Designing a minibinder against Bacillaceae RecO

Target, the DNA repair protein RecO (possibly one domain of it): MLEKVKGIVLKTQEYGETHKIVTLFGEQTGKITAIARGANKPRSKMTAITQPFIYAENFLYLNARGLSTLQQGDVIDSFRGIREDIIKTAYAAYIAELTDKIMERHEADAFLFKQLYLTLKEYLRVKNQQFRL

Starting binder: YLEERLEEVEEKKKEALEKIDDDDDDDDDDKRKNLRKILRKFLDEIIEVKDNDDDYEVVHEKIADLFEKFLDDLKEELQ

Backbone model:
């Protein structure tokens, strides 16, 4: 059954030559690990929703005991300003990685999800690195 | 330099991640609850940094300091 999960990508990793495994932190579901088939191919339709920190409405076949399957999704917020700054990208990646390590699989925590979202959203408002006279 | 602070935080992050991985044989609910508490405090502190309307460099100095404190707290909980 195809389920709809609003979540933030915590981790992506290559799987085989053409796929990715994505760890999502779902607002209502907690952490979900899913395979995104073909996501590592050039011009993949899955490219946007399989990047770190992408907040998206994801459509998955859930597997409670194993690897779920990510079929598609619609981006809600890409936090684009973070991605355009190399230092902000690094710290955001550290936050996502540590959140992934600390959270248990399928442990829903809507309050922590909101804190993570606000952290990324407010960090986006910090001006990106620039040089001026 | 901000890049040097980033590298220092990365090294501490790697150390903390290794301790979390080494502690995988302990299903202690209190330890897991404390790790989440430390994470929640850290996220609240990061959110408050931007409210001060500081310069880019000052903001990132504060963020690096908060990361170091967060990572030290994690390592102490995992000892």
């Amino acid at each position: 059954m195809l389920e709809k999960v609003k979540g933030i990508v915590l981790k992506t990793q290559e799987y085989g030559e053409t796929h990715k495994i994505v760890t999502l932190f779902g607002e209502q579901t907690g952490k979900i690990t899913a395979i995104a088939r073909g996501a590592n191919k050039p011009r993949s339709k899955m490219t946007a929703i399989t990047q770190p920190f992408i907040y998206a409405e994801n459509f998955l076949y859930l597997n409670a005991r194993g690897l779920s399957t990510l079929q598609q999704g619609d981006v809600i917020d890409s936090f684009r300003g973070i991605r355009e700054d190399i230092i902000k990208t690094a710290y955001a990646a550290y936050i996502a990685e540590l959140t992934d390590k600390i959270m248990e699989r399928h442990e829903a925590d809507a309050f922590l999800f909101k804190q993570l979202y606000l952290t990324l959203k407010e960090y986006l408002r910090v001006k990106n690195q620039q040089f001026r006279l | 330099y901000l890049e040097e602070r980033l590298e220092e935080v990365e090294e501490k992050k790697k150390e903390a991640l290794e301790k979390i991985d080494d502690d995988d044989d302990d299903d202690d609910d209190d330890k897991r609850k404390n790790l989440r508490k430390i994470l929640r405090k850290f996220l609240d502190e990061i959110i408050e940094v931007k409210d001060n309307d500081d310069d880019y460099e000052v903001v990132h100095e504060k963020i690096a300091d908060l990361f170091e404190k967060f990572l030290d707290d994690l390592k102490e909980e995992l000892q």

The site was a mostly helical face of the target, running from about D85 to N128. It offered hydrophobic side chains such as Y91, Y94, L98 and I102, along with charges at E97, K101, E107, D109 and E122. The binder lay against it with three helices. Because the binder has only 79 residues, every number above 79 here belongs to the target, and every other residue number to the binder.

All structures and changes in binding described here were computed, not measured. Each trial was made on, and compared with, the best design so far, which I call the template.

1. The edits were L17->I in helix 1, where the leucine touched target E97, L98 and K101, and I63->M in helix 3, where the isoleucine touched Y91 and Y123. Once both were made, the predicted interaction was preserved, and the template stayed. Both new residues kept the same partners, so these sites seemed to accept modest changes in hydrophobic shape.

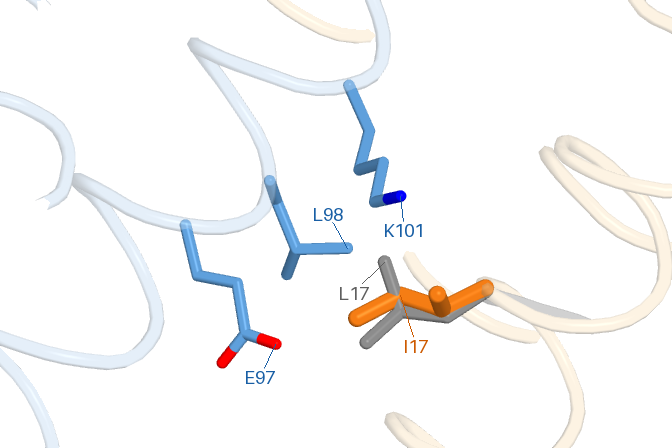
L17->I beside target E97, L98 and K101, with the old side chain gray, the new one orange and target residues blue. These views use one predicted model apiece and draw its polar contacts as dashes; a bond that most other predictions lack is treated as absent in the text.

2. This trial combined L17->Y, R40->L, F67->W and L71->I. L17 lay against E97, L98 and K101, R40 in helix 2 paired with D109, F67 touched Y91, Y94 and I95, and L71 touched L98. The bottom line was much poorer predicted binding. Y17 gained a hydrogen bond to the Y94 backbone, but the D109 salt bridge from position 40 vanished, W67 missed I95 and I71 lost steady contact. Binder L6 and E10 also left Y94, so the larger rings may have displaced helix 1.

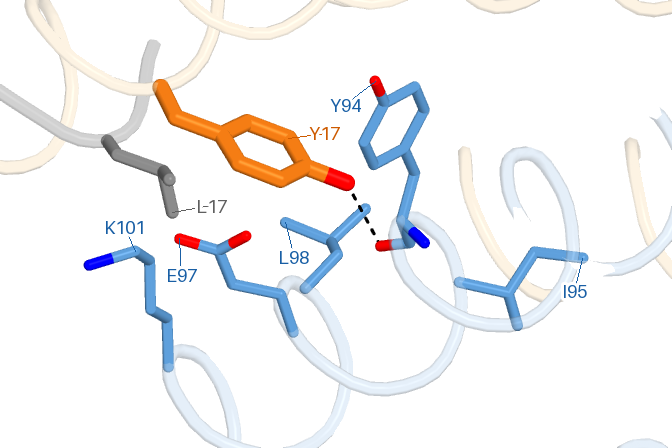
L17->Y with target Y94, I95, E97, L98 and K101.

3. Next came L6->V and K50->F. L6 rested on A90, Y91 and Y94, while K50 in helix 2 formed a salt bridge with E122. Introducing the pair gave tighter predicted binding, and both entered the template. V6 touched I87, Y91 and Y94, with a backbone hydrogen bond to Y94, and F50 spread across T119, E122, Y123 and V126. A closer fit of helix 1 or the ring's broad packing could have outweighed the lost ion pair.

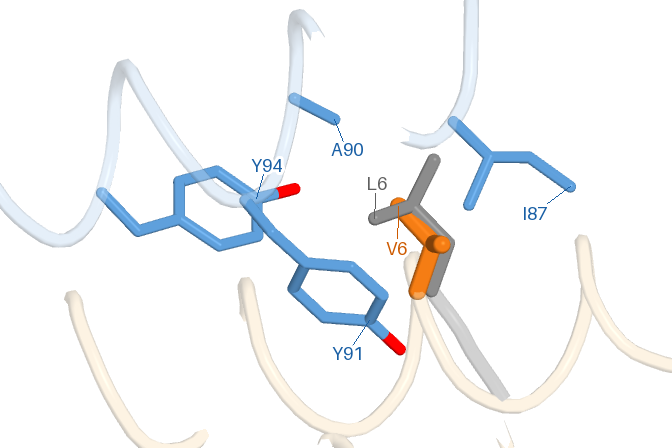
L6->V with target I87, A90, Y91 and Y94.

4. The edits were D51->R and D53->E. D51 sat near the like-charged target E122, and D53, in a loop, had no stable contact. This variant gained predicted affinity and became the template. R51 formed a salt bridge with E122, while E53 still made no steady contact. Turning a repulsion into an attraction was the likeliest cause, although the two edits were not separated.

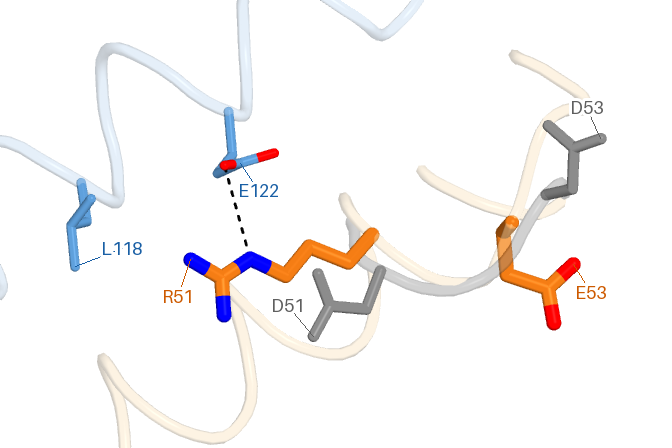
D51->R and D53->E, with target L118 and E122.

5. This trial made V9->Y, K13->V, Y56->D and H60->F. In helix 1, V9 touched Y91 and Y94, and K13 paired with E97. In helix 3, Y56 hydrogen-bonded to D85 and H60 to Y123. Predicted affinity showed a steep decline from the template. Y9 kept its partners, but V13 had no salt bridge, D56 touched only V126 and F60 lost steady contact. Removing polar links from two helices at once probably cost too much.

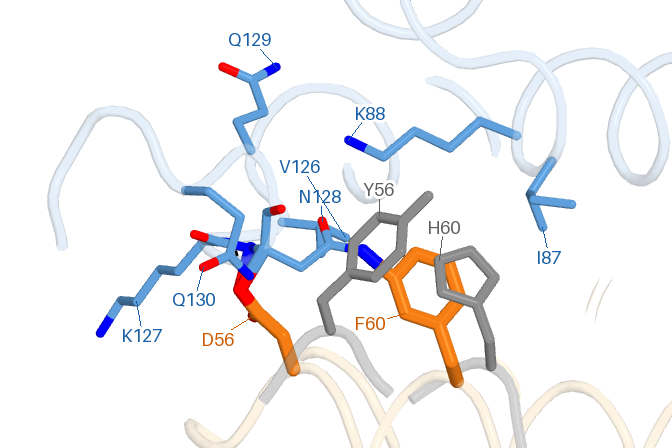
Y56->D and H60->F, with target I87, K88 and V126 through Q130.

6. The edits were L2->M, V9->E, R36->Q and Y56->L. L2 touched I87, V9 lay on Y91 and Y94, R36 paired with E107, and Y56 bonded to D85. Against the template, the variant lost on predicted affinity. M2 kept I87, but E9 traded its packing for a hydrogen bond to Y91, Q36 reduced the salt bridge to a hydrogen bond, and L56 left D85. The new polar contacts apparently did not repay those losses.

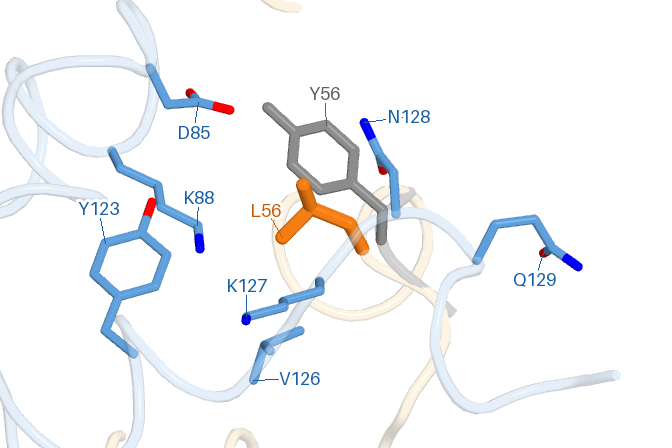
Y56->L with target D85, K88, Y123 and V126 through Q129.

7. This trial brought L17->V, I20->L, D29->E and R40->K. L17 touched E97, L98 and K101, I20 touched K101, D29 had no stable partner, and R40 engaged D109 and Q115. With these made, the modelled interaction was strengthened, and all four were carried forward. K40 kept its partners and added F111 and L112, while L20 also reached I102. V17 gave up L98, and E29 stayed out of contact. The added packing at 20 and 40 plausibly helped, though neither edit was tested alone.

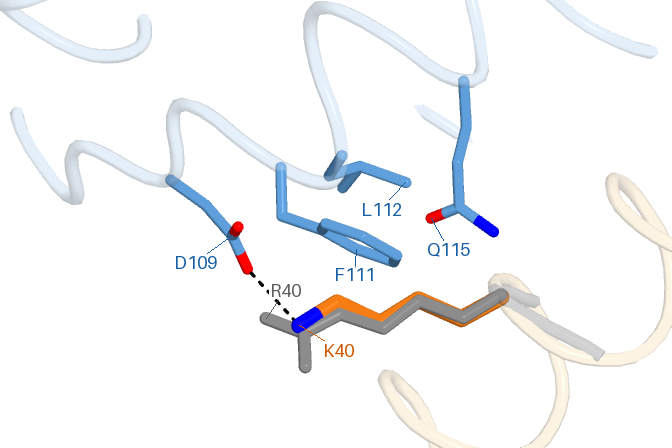
R40->K with target D109, F111, L112 and Q115.

8. The edits were K40->R, F50->L, I63->E and L74->V. K40 engaged D109, F111, L112 and Q115, F50 covered T119, E122, Y123 and V126, I63 touched Y91, and L74 touched I102. The upshot was far poorer predicted binding. R40 lost L112, L50 lost T119 and V126, and V74 fell short of the target. E63 hydrogen-bonded to Y123, but placing a carboxylate among aromatic rings, where methionine had been tolerated, probably carried a desolvation cost.

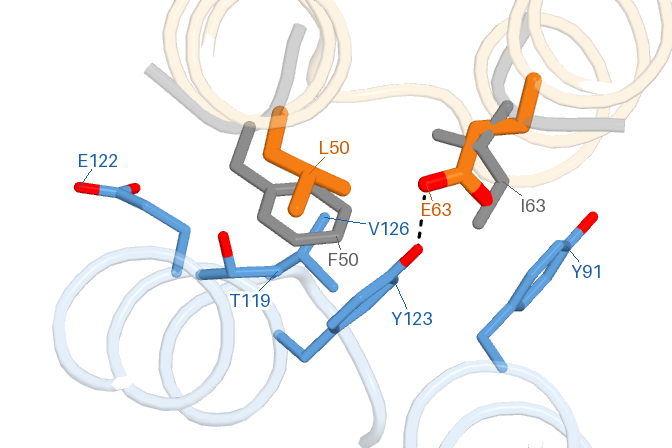
F50->L and I63->E, with target Y91, T119, E122, Y123 and V126.

9. Here the edits were V9->Q, L20->F, L39->I and F67->Y. V9 touched Y91 and Y94, L20 touched K101 and I102, L39 touched T99, I102 and L112, and F67 touched Y91, Y94 and I95. Introducing them gave much looser predicted binding. F20 and I39 kept their partners, Q9 bonded to Y91 but left Y94, and Y67 exchanged I95 for L98. As in trial 6, a polar residue at 9 was a suspect, though these modest shifts hardly explained so large a drop.

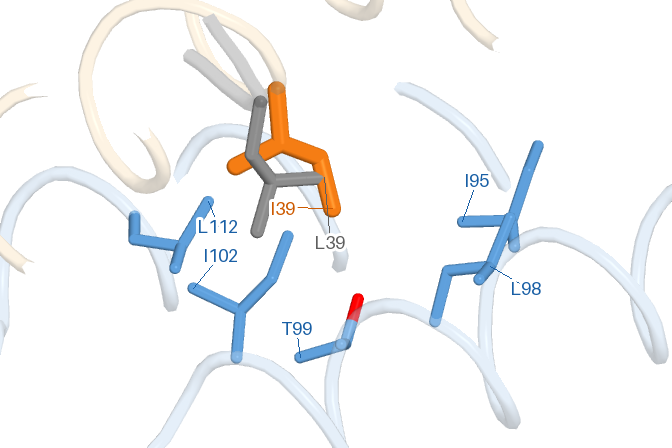
L39->I with target I95, L98, T99, I102 and L112.

10. This trial made L43->E, D44->L, Y56->H and A64->L. L43 lay against Q115, D44 hydrogen-bonded to it, Y56 bonded to D85, and A64 only grazed Y91. The variant lost a great deal of predicted affinity. The complex could not be modelled with confidence, so its contacts were unknown. A buried charge at 43 or crowding at 64 could only be guessed at.

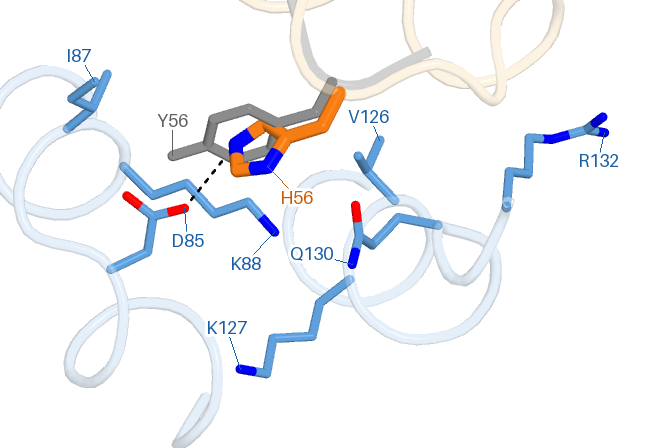
Y56->H with target D85, I87, K88, V126, K127, Q130 and R132.

11. The edits were V6->L, K40->R, V59->I and F67->Y. V6 touched I87, Y91 and Y94, K40 engaged D109, F111, L112 and Q115, V59 touched V126, and F67 sat on Y91, Y94 and I95. The affinity prediction was a decline from the template. I59 kept V126, and Y67 added a hydrogen bond to the Y91 backbone. However, L6 lost I87 and the backbone bond to Y94, and R40 lost L112. Undoing those two earlier edits may have been the cost.

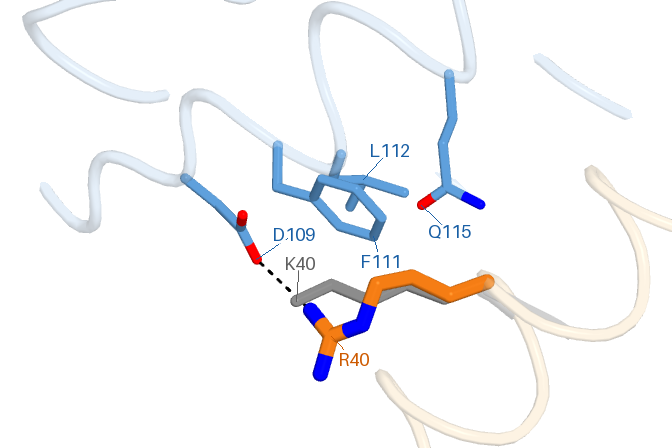
K40->R with target D109, F111, L112 and Q115.

12. Next were D21->E, at a residue paired with K101, and L35->I, at one that just brushed I102. Against the template, the variant tied on predicted affinity and was not adopted. E21 kept the salt bridge and I35 settled onto I102, while binder L39 lost T99. Either acid seemed able to reach the flexible target lysine.

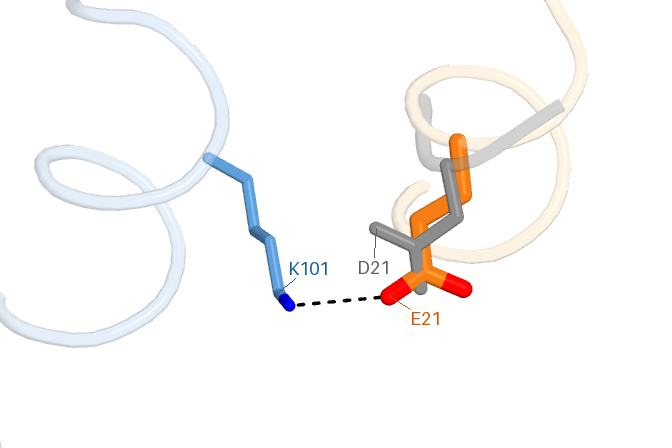
D21->E with target K101.

13. The edits were R32->K, K40->N, D44->G and F50->L. R32 touched E104, K40 paired with D109, D44 bonded to Q115, and F50 covered T119, E122, Y123 and V126. Once they were made, predicted binding stayed level, so the template stood. N40 lost the salt bridge but kept F111, L112 and the backbone bond to Q115. G44 scarcely reached Q115, and L50 covered less surface. A new salt bridge from K32 to E104 may have compensated, or the lost contacts may have mattered little.

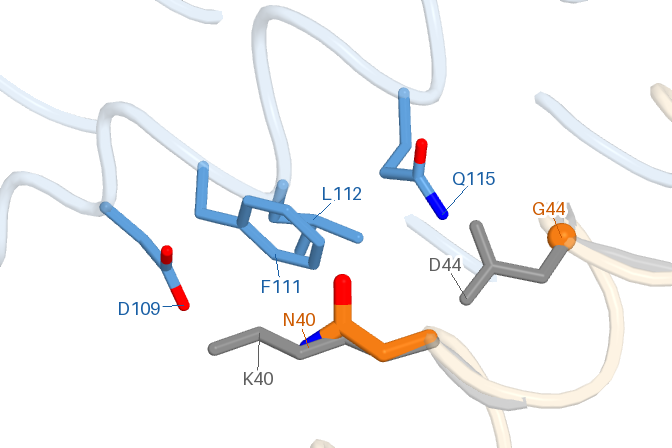
K40->N and D44->G, with target D109, F111, L112 and Q115.

14. This trial paired L35->I with L39->F in helix 2. L35 skimmed I102, and L39 lay on T99, I102 and L112. The bottom line was essentially unaffected predicted binding, and neither was kept. I35 packed against I102 and F39 added L98, but binder K13 lost L98 and L74 lost I102. The ring seemed to redistribute packing more than add to it.

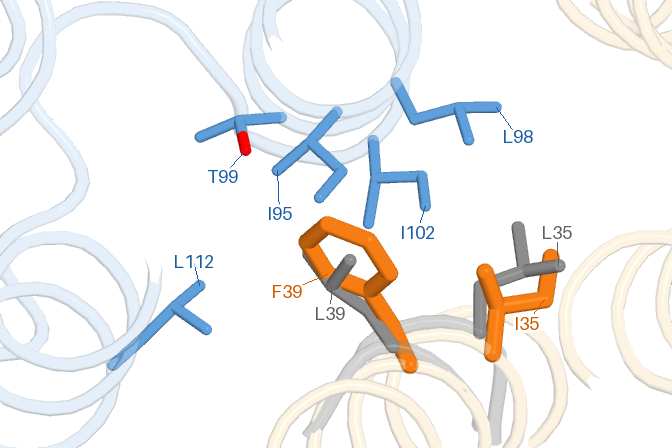
L39->F and L35->I, with target I95, L98, T99, I102 and L112.

15. The edits were K13->G and K40->E. K13 lay along Y94 and L98 and paired with E97, while K40 paired with D109 beside F111, L112 and Q115. Introducing both gave far looser predicted binding. G13 hardly reached Y94, binder V6 and E10 lost their hydrogen bonds to it, and E40 faced D109 with a like charge. Since neutral N40 had been tolerated, repulsion at 40, the missing side chain at 13 and glycine's poor helix propensity were the likelier causes.

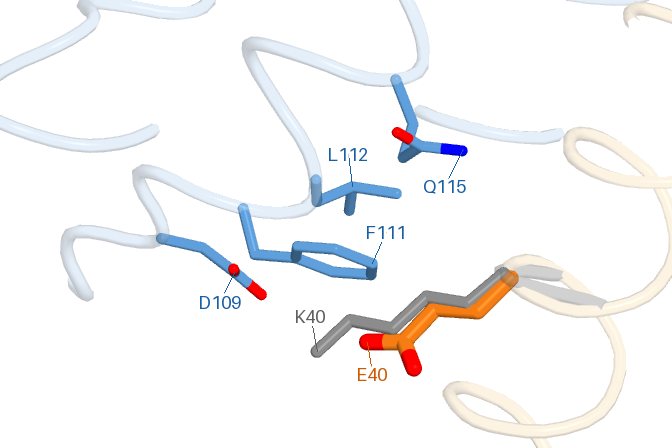
K40->E with target D109, F111, L112 and Q115.

16. This trial made E3->V and Y56->E. E3 grazed I87, while Y56 bonded to D85 and touched V126, K127 and N128. The variant kept its predicted affinity, leaving the template unchanged. V3 had no stable contact, and E56 retained V126 and N128 despite sitting near the acidic D85. The tyrosine thus appeared dispensable, suggesting that other edits drove the losses in trials 5, 6 and 10.

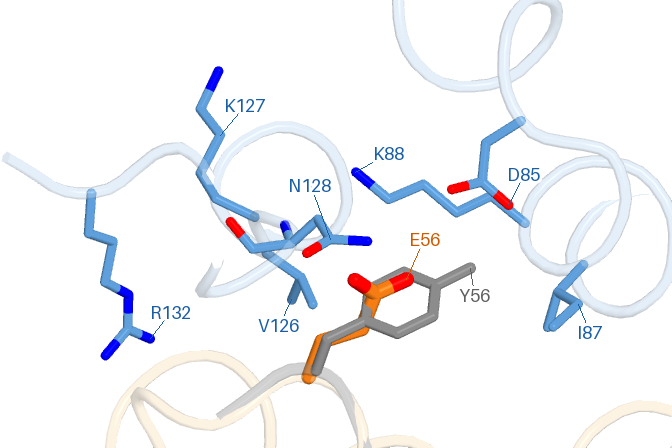
Y56->E with target D85, I87, K88, V126, K127, N128 and R132.

17. The edits were V6->M, where the valine touched I87, Y91 and Y94, and R51->D, where the arginine paired with E122. Predicted affinity registered a decline from the template. M6 kept its partners and added A90, although binder L2 lost I87. D51 put a negative charge back beside E122, the more likely culprit and a mirror of trial 4.

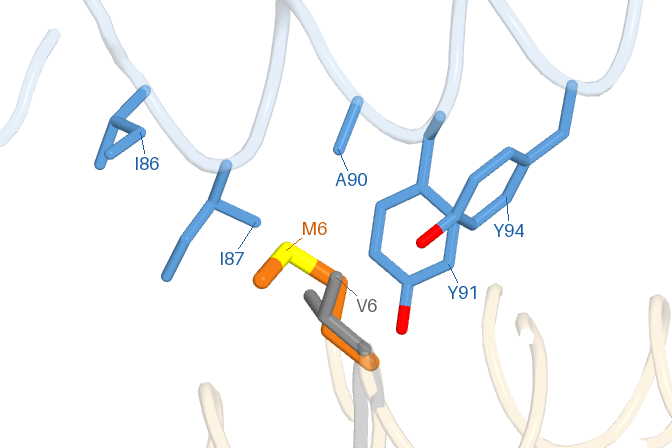
V6->M with target I86, I87, A90, Y91 and Y94.

18. This trial combined E10->W, K13->L, L35->A and I47->R. E10 hydrogen-bonded to Y94, K13 paired with E97, L35 brushed I102, and I47 lay on Q115, L118 and T119. Against the template, the variant lost on predicted affinity. R47 added hydrogen bonds to T119 and the Q115 backbone, and A35 remained marginal. W10 and L13 still packed but gave up their polar links, which may have outweighed that gain. Every variant lacking K13 had fared worse, though always with other edits present.

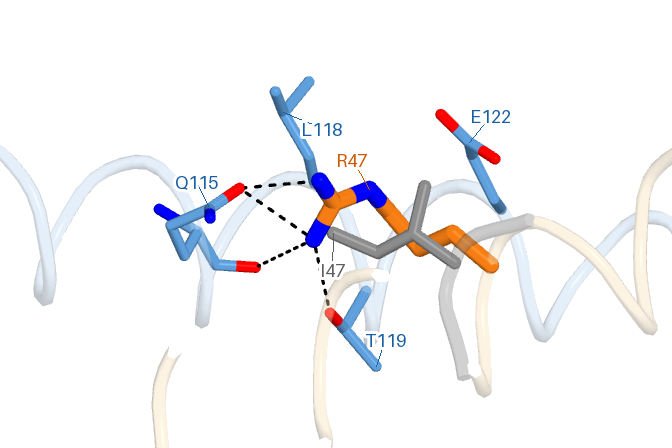
I47->R with target Q115, L118, T119 and E122.

19. The edits were F42->S and F67->Q. F42 only skimmed I95, while F67 sat on Y91, Y94 and I95. Once both were made, the predicted interaction was preserved, and the template stayed. S42 had no steady contact and Q67 touched only Y94. Helix 1 appeared to shift, with V6 leaving Y91 and Y94 for I86, and V9 reaching A90. The contacts did not clearly explain why losing both rings cost so little.

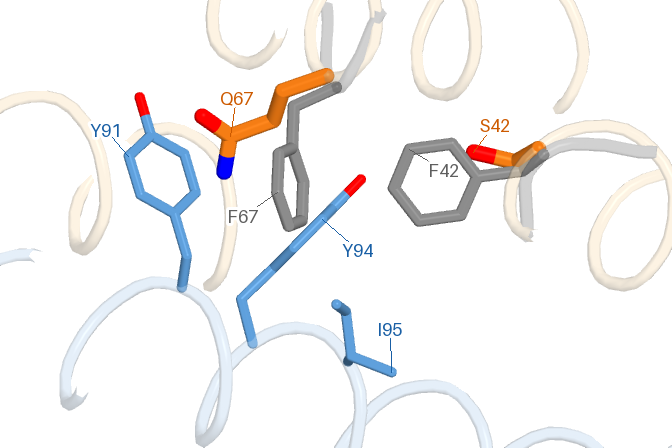
F67->Q and F42->S, with target Y91, Y94 and I95.

The best design was the template from trial 7, predicted to bind far better than the start and with a confidently modelled interface. It carried L6->V, L17->V, I20->L, D29->E, R40->K, K50->F, D51->R and D53->E.

Final binder: YLEERVEEVEEKKKEAVEKLDDDDDDDDEDKRKNLRKILKKFLDEIIEVFRNEDDYEVVHEKIADLFEKFLDDLKEELQ

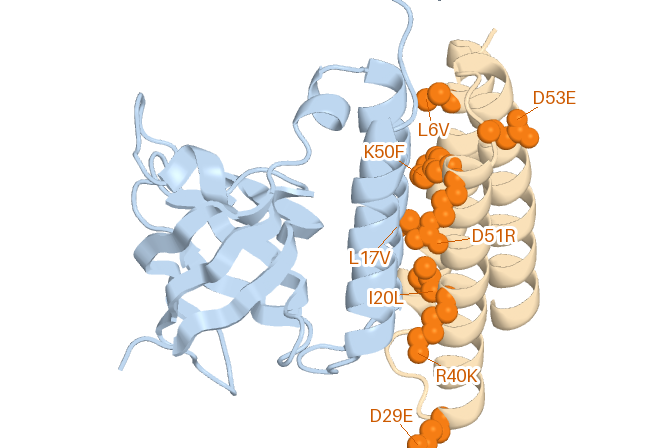
The final complex, with the target pale blue, the binder pale orange and side chains that differ from the start as orange spheres.

Overall, the predictions favored hydrophobic packing flanked by matched charges, with the caution that edits always came in groups. Against target Y91 and Y94, they favored valines at binder positions 6 and 9, with E10 bonding to Y94. Around L98 and I102, they favored aliphatic residues at 17, 20, 71 and 74, and leucine or phenylalanine at 39. Toward Y123 and V126, the best design used F50, H60 and a hydrophobic residue at 63.

The favored charges were K13 facing E97, an acid at 21 facing K101, R36 facing E107, K40 facing D109 and R51 facing E122. Positions 42, 44 and 56 looked forgiving, and 67 accepted glutamine, although tyrosine and tryptophan there appeared only in losing variants. The predictions argued against acids at 40 or 51, charged or polar residues in the packing at 9, 43 and 63, and replacing K13. A new hydrogen bond was often not enough to offset lost packing or a lost salt bridge.